# Editing a minibinder against a Sulfurovum transposase

The target was a transposase from Sulfurovum, possibly just one domain of it.

Target sequence: MEKMTLKAYAIKHKMSMFNVVKLVKSGKVKSETVEEEGKNVVYVFEEADLELPAENDEAVNGEEKPAGLLKRVAALENEVALLRKEIKDLKKLL

Starting binder: SEAEEAKEALIARLKRRKKELSEEFEEEREEIREIGGDSDEAQEELAFIRRGHRRIMRQFTELIEELENQ

Here is the predicted structure of the unmutated complex.
Amino acid sequence: MEKMTLKAYAIKHKMSMFNVVKLVKSGKVKSETVEEEGKNVVYVFEEADLELPAENDEAVNGEEKPAGLLKRVAALENEVALLRKEIKDLKKLL
Amino acid sequence: SEAEEAKEALIARLKRRKKELSEEFEEEREEIREIGGDSDEAQEELAFIRRGHRRIMRQFTELIEELENQ
């Protein structure tokens, strides 16, 4: 069983820190918090077997898997754009 | 007036959505901090997230103010 930091895990699996945090929170990846030099450091444990991530998950569409934080912010900005259009249409009735 | 009522309903909807997002943003930042700790990568992600969150919240505030000034 390999032990590595969240950053190392994210780099090894080519995912954002946010995605790694979600895995830890959901319990799909085991973690341990250790105090080092007055800081809390989170380590992640990985089974050394065939850990073929994301190979056949929701990769059905492939690129629809969230790439991380940038994609979430972009989705919210799109929501704002739609709301701005609703306001414009409402103002025509006023 | 019916249009005035629709305006007030939209304002209330925007304020509710803004509050929901504010709470979600705060939880998201807390989760990253709790799990990422003081690591440099976690701090960079938090800084980037805060900028994006602030931009979204500002836009909601502007939309609300636009309607309230109608």

Nothing here was tested at the bench, so every structure and every effect on binding is a computational prediction.

## The binder's second helix

The first design was E45W+F60I. Binder E45 had rested against target M17, and binder F60 against target V80 and L83. The variant was predicted to be a worse binder than the starting design and was dropped. It could not be placed reliably on the target. Tryptophan may have crowded M17, or isoleucine may have covered the hydrophobic patch less well than a ring, but the two effects could not be separated.

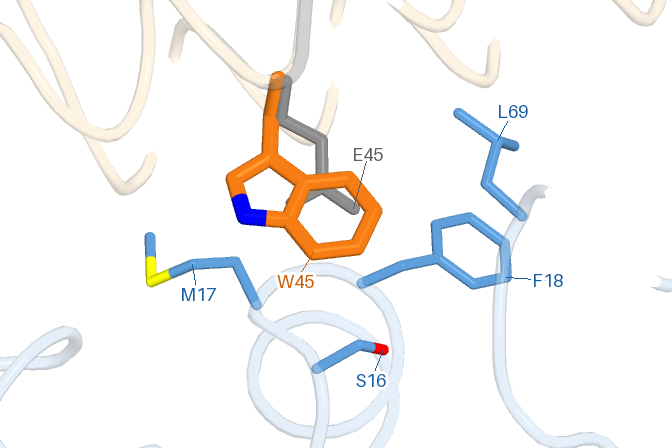
E45W near target M17, F18 and L69, with the variant overlaid on the earlier pose (old side chain gray, new one orange, target residues blue). The close-ups each come from a single predicted structure, whose polar contacts are dashed; only those that persist from model to model count as bonds in the text.

E66T replaced a glutamate that formed a salt bridge with target K91. The edit did not move predicted binding, so the starting sequence remained the working design. Threonine only grazed target I87 and K91, which suggested that this salt bridge near the binder's end was dispensable.

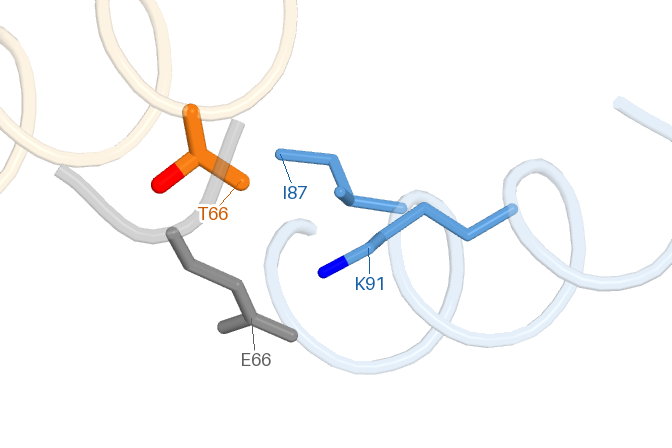
E66T beside target I87 and K91.

## Around the turn between the helices

E34Q+E41P changed binder E34, which had no consistent target contact, and E41, which lay against target K7 and M17. The pair came out as affinity-neutral in the prediction and was not kept. Q34 stayed clear of the target, while P41 touched the same residues as the glutamate. Proline often fits in the first turn of a helix, which probably explained its tolerance here.

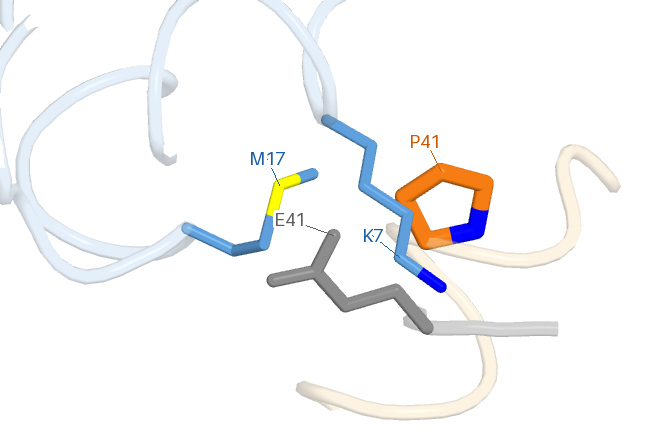
E41P with target K7 and M17.

E31D+E66R altered the glutamates that paired with target K25 and K91, respectively. As a result, predicted affinity was neither gained nor lost, and the working design stood. D31 kept its salt bridge and also nestled against K25, whereas R66 made no lasting target contact. A favorable edit and an unfavorable one could have cancelled out.

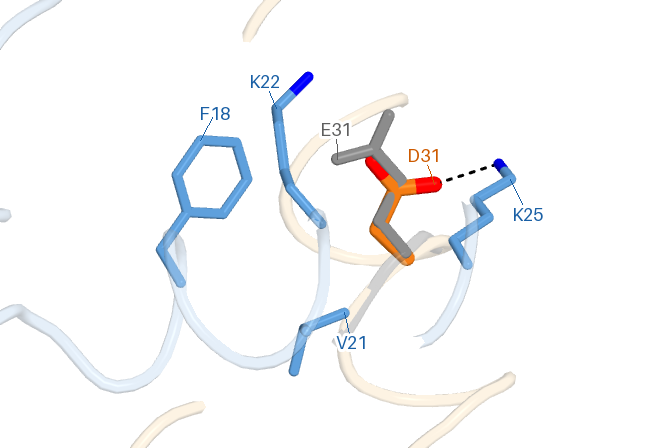
E31D among target F18, V21, K22 and K25, with the old binder overlaid on the new pose.

Next came E31D alone, shortening the side chain that paired with target K25. Predicted affinity went up, and this became the working design. Aspartate again combined the salt bridge with close contact to K25, and binder D40 gained a salt bridge to target K39. The shorter side chain may have let this end sit more snugly. By comparison, E66R had apparently offset the benefit, perhaps by putting a positive charge near target K91.

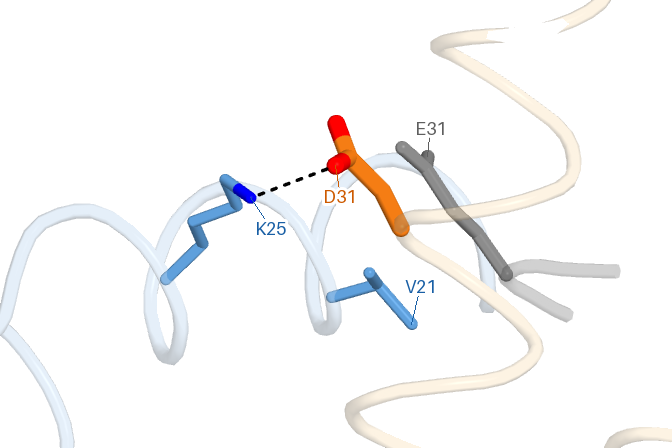
E31D next to target V21 and K25.

E41F put an aromatic ring where glutamate had touched target K7 and M17. What this did to predicted binding was essentially nothing, and it was set aside. Phenylalanine kept those neighbors and also reached target L6 and A10, so broader contact did not by itself make a better design.

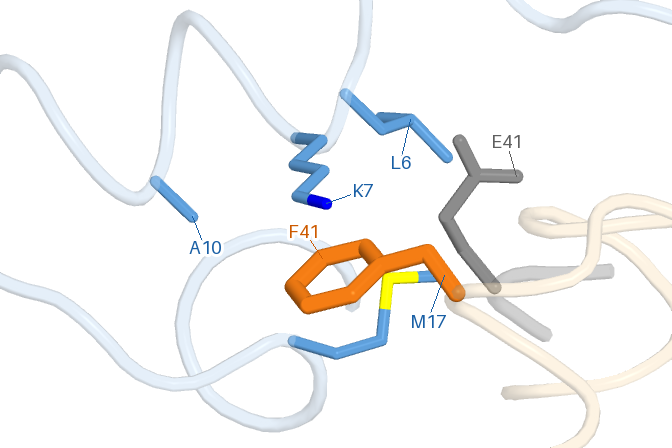
E41F against target L6, K7, A10 and M17.

D38N+R55K changed a loop aspartate lying against target N40 and an arginine salt-bridged to target E77. The variant was modelled as about as good a binder as the working design, and was not adopted. N38 still met N40 and K55 still paired with E77, so these conservative swaps seemed to do the same jobs.

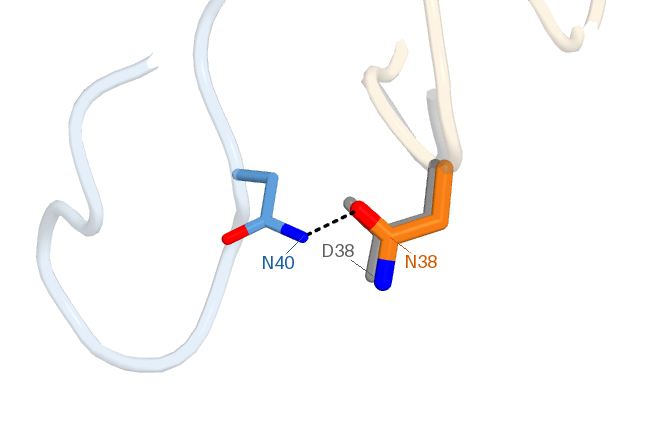
D38N beside target N40.

## The hydrophobic face and its polar edges

F25L+I32T+F60Y changed binder residues that touched target L76 (F25), F18 (I32), and V80 and L83 (F60). The combination impaired predicted binding and was discarded. With no dependable placement of the binder, there were no new contacts to inspect. Shrinking F25 and making I32 polar could both have thinned the hydrophobic interface, but no single edit could be blamed.

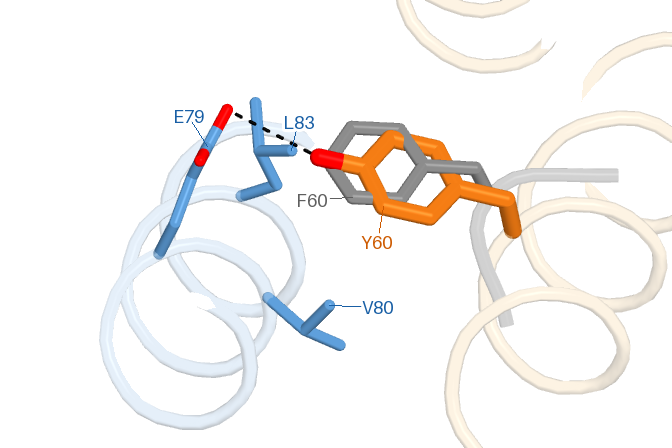
F60Y near target E79, V80 and L83.

R17F+I35Y replaced an arginine paired with target E79 and an isoleucine seated against target V21 and V24. The prediction marked it as affinity-reducing, and it was not carried forward. The binding geometry became uncertain. Phenylalanine could not have supplied the salt bridge, and tyrosine may have been too large for the space beside the target's valines.

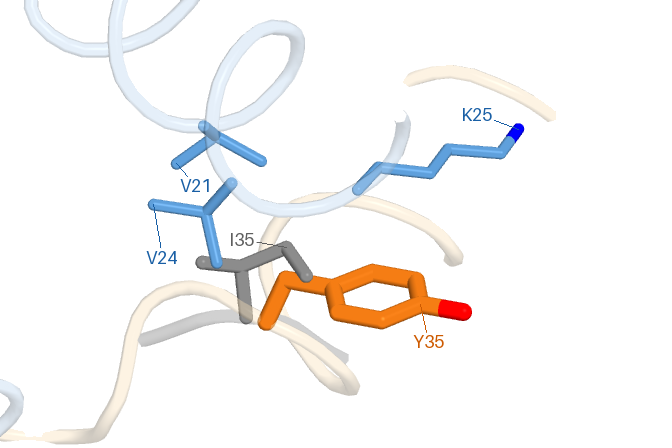
I35Y with target V21, V24 and K25.

L21F+R55H edited a leucine touching target L76 and the arginine paired with target E77. Predicted affinity was lost as a result, and the working design stayed as it was. Again, no trustworthy arrangement of the complex emerged. A ring at binder position 21 may have crowded L76, or the shorter, mostly uncharged histidine may have been a poor partner for E77.

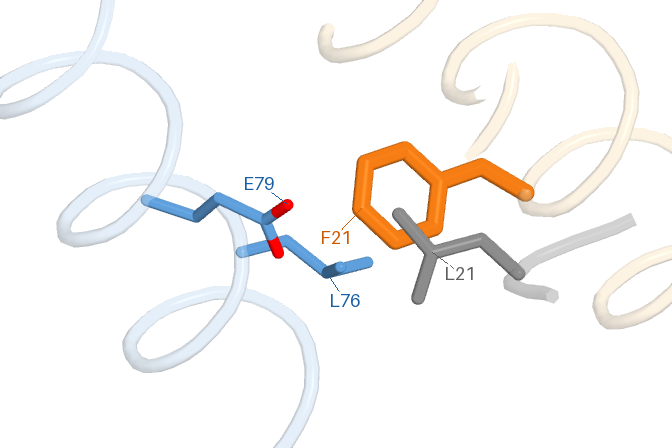
L21F near target L76 and E79.

H53K+R55Y changed binder H53, which had no regular contact with the target, along with R55, the partner of target E77. Predicted affinity rose, and both edits entered the working design. Y55 lay against target V73 and E77 and hydrogen-bonded to E77, while K53 stayed out of the interface. Tyrosine offers a nonpolar ring plus a hydroxyl, which plausibly suited this mixed surface, although it was never tested without H53K. Elsewhere, binder F25 gained contact with target R72, and binder I32 lost target F18.

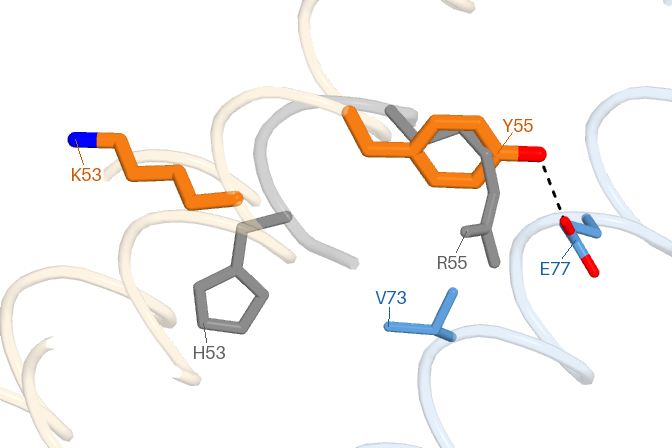
R55Y and H53K, shown with target V73 and E77.

## Along the first helix and across to the second

A3G+D31P removed a methyl group touching target L93 and the aspartate that by then paired with target K22 and K25. The model expected this to improve binding, and it became the working design. G3 only skimmed target L90 and L94, but P31 settled against target F18, V21 and K22. Binder I32 also regained target F18 and reached M17. Nonpolar contact may have been worth more than the salt bridges, with compact side chains suiting position 31 in both its edits. The share due to A3G remained unknown.

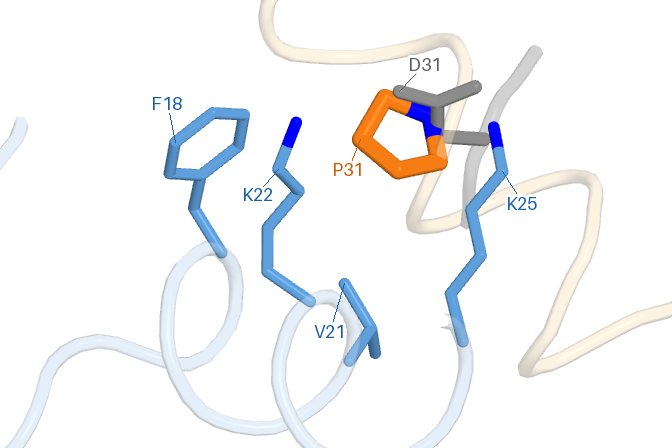
D31P among target F18, V21, K22 and K25.

In E28R+L63I+L67I, binder E28 had touched target F18 and paired with R72. Binder L63 had contacted target L83, R84 and I87, and binder L67 had contacted target I87. The variant was predicted to bind about as well as the working design and was passed over. R28 hydrogen-bonded to the backbone of target P66 and A67 but sat close to the like-charged R72, so gains and costs may have balanced. I63 kept the same partners, and I67 shifted to target L90.

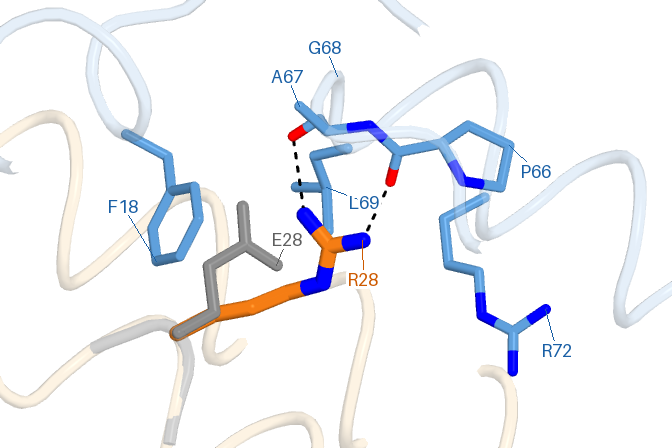
E28R with target F18, R72 and the stretch from P66 to L69.

L10Q+F25L+E34W changed binder L10, which lay against target E86 and I87, F25, against target R72 and L76, and E34, now salt-bridged to target K25. This severely impaired predicted binding and was rejected. The model could not settle on a bound position. Glutamine made a hydrophobic contact polar, and tryptophan removed a charge partner. F25L had now appeared in two losing designs, making it a suspect, though it was never isolated.

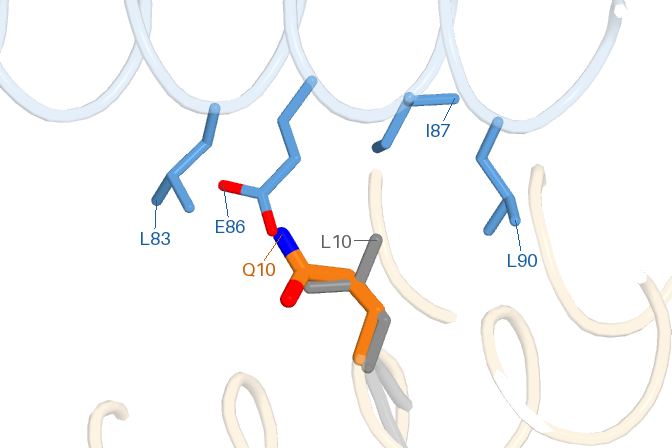
L10Q near target L83, E86, I87 and L90, with the variant overlaid on the earlier pose.

K7R swapped a binder lysine that leaned on target L90. It was computed to be affinity-neutral and was left out. Arginine only brushed target L90 and L94, suggesting that this peripheral position contributed little with either basic residue.

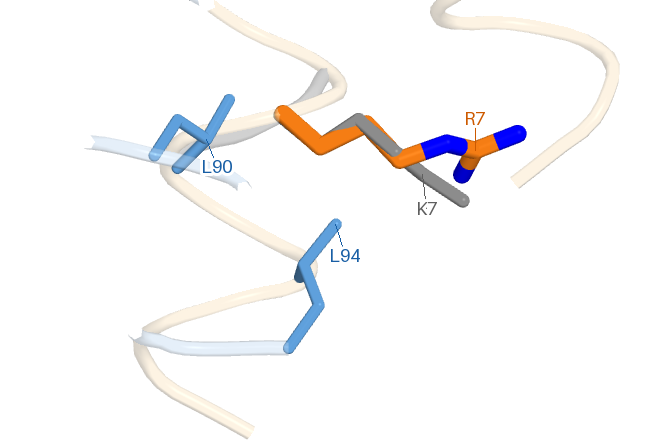
K7R beside target L90 and L94.

L10M+I35V+E41D edited both ends of the interface. Binder L10 had touched target E86 and I87, and binder I35 had touched target V21, V24 and K25. Binder E41 had hydrogen-bonded to target T5 and the backbone of L6 and K7. With these edits predicted affinity was gained, and all were carried into the working design.

M10 contacted target E86 and L90, and V35 kept the same neighbors with less bulk. D41 retained hydrogen bonds to target T5 and the K7 backbone, while binder E44 gained a salt bridge to target K7. Shorter residues near the turn may have allowed a closer fit, but the credit belonged to the set.

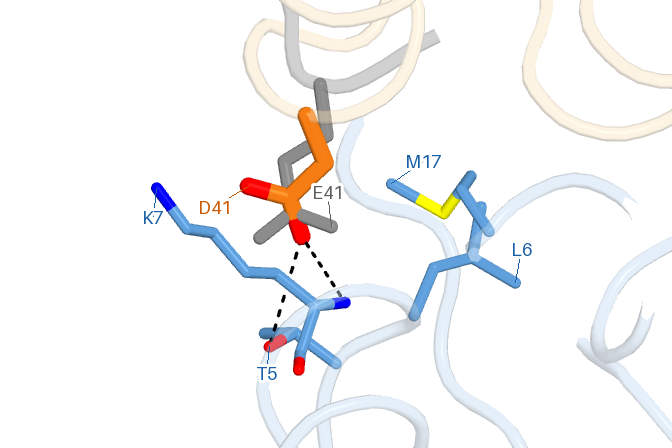
E41D with target T5, L6, K7 and M17.

E28K+F60Y changed the glutamate that touched target F18 and paired with R72, plus the phenylalanine on target V80 and L83. Predicted affinity stayed about the same, and the edits were not taken up. K28 lost the salt bridge and hardly reached F18. Y60 kept its hydrophobic partners and added a hydrogen bond to target E79, possibly compensating. Its tolerance here made F60Y a less likely cause of the earlier F25L+I32T+F60Y loss.

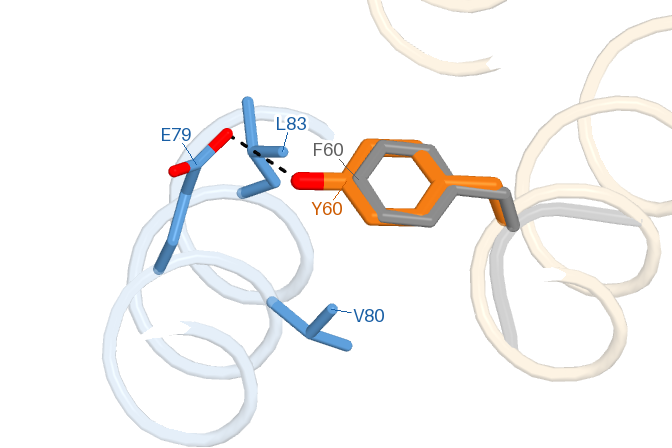
F60Y against target E79, V80 and L83.

## The interface as a whole

The best design carried A3G+L10M+D31P+I35V+E41D+H53K+R55Y. It was predicted to bind far better than the start, with a confidently modelled interface.

Final binder: SEGEEAKEAMIARLKRRKKELSEEFEEEREPIREVGGDSDDAQEELAFIRRGKRYIMRQFTELIEELENQ

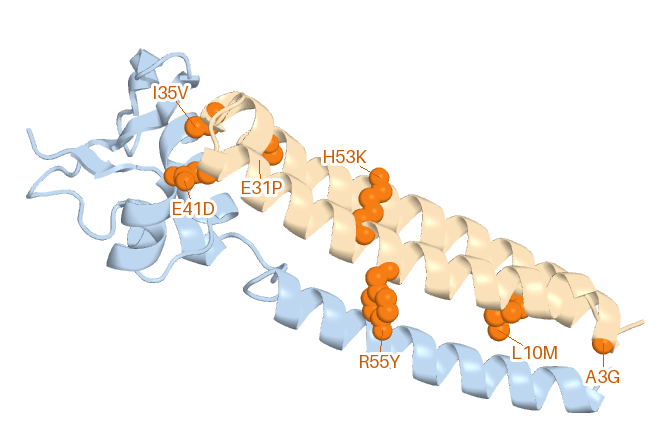
The final complex, with the target pale blue, the binder pale orange and the changed side chains as orange spheres.

The predictions favored hydrophobic cover along the target's long helix, from V73 to L90, supplied by binder M10, L14, L21, F25, I56, F60, L63 and L67. Tyrosine at binder position 55 suited target V73 and E77. Binder R13 and R17 matched target E86 and E79, and binder E24 paired with target R72. The salt bridges from binder E28 and E66 appeared more expendable.

Near the turn, the predictions favored compact side chains. Binder P31, I32 and V35 covered the target patch around F18, V21 and V24, while binder D41 hydrogen-bonded to target T5 and the K7 backbone, although position 41 also tolerated quite different residues.

The predictions disfavored designs with bulky aromatics at binder positions 17, 21, 34, 35 or 45, polar residues at 10 or 32, leucine at 25, histidine at 55 or isoleucine at 60. Each of those appeared only alongside other edits, so they were reasons for caution rather than individually established causes.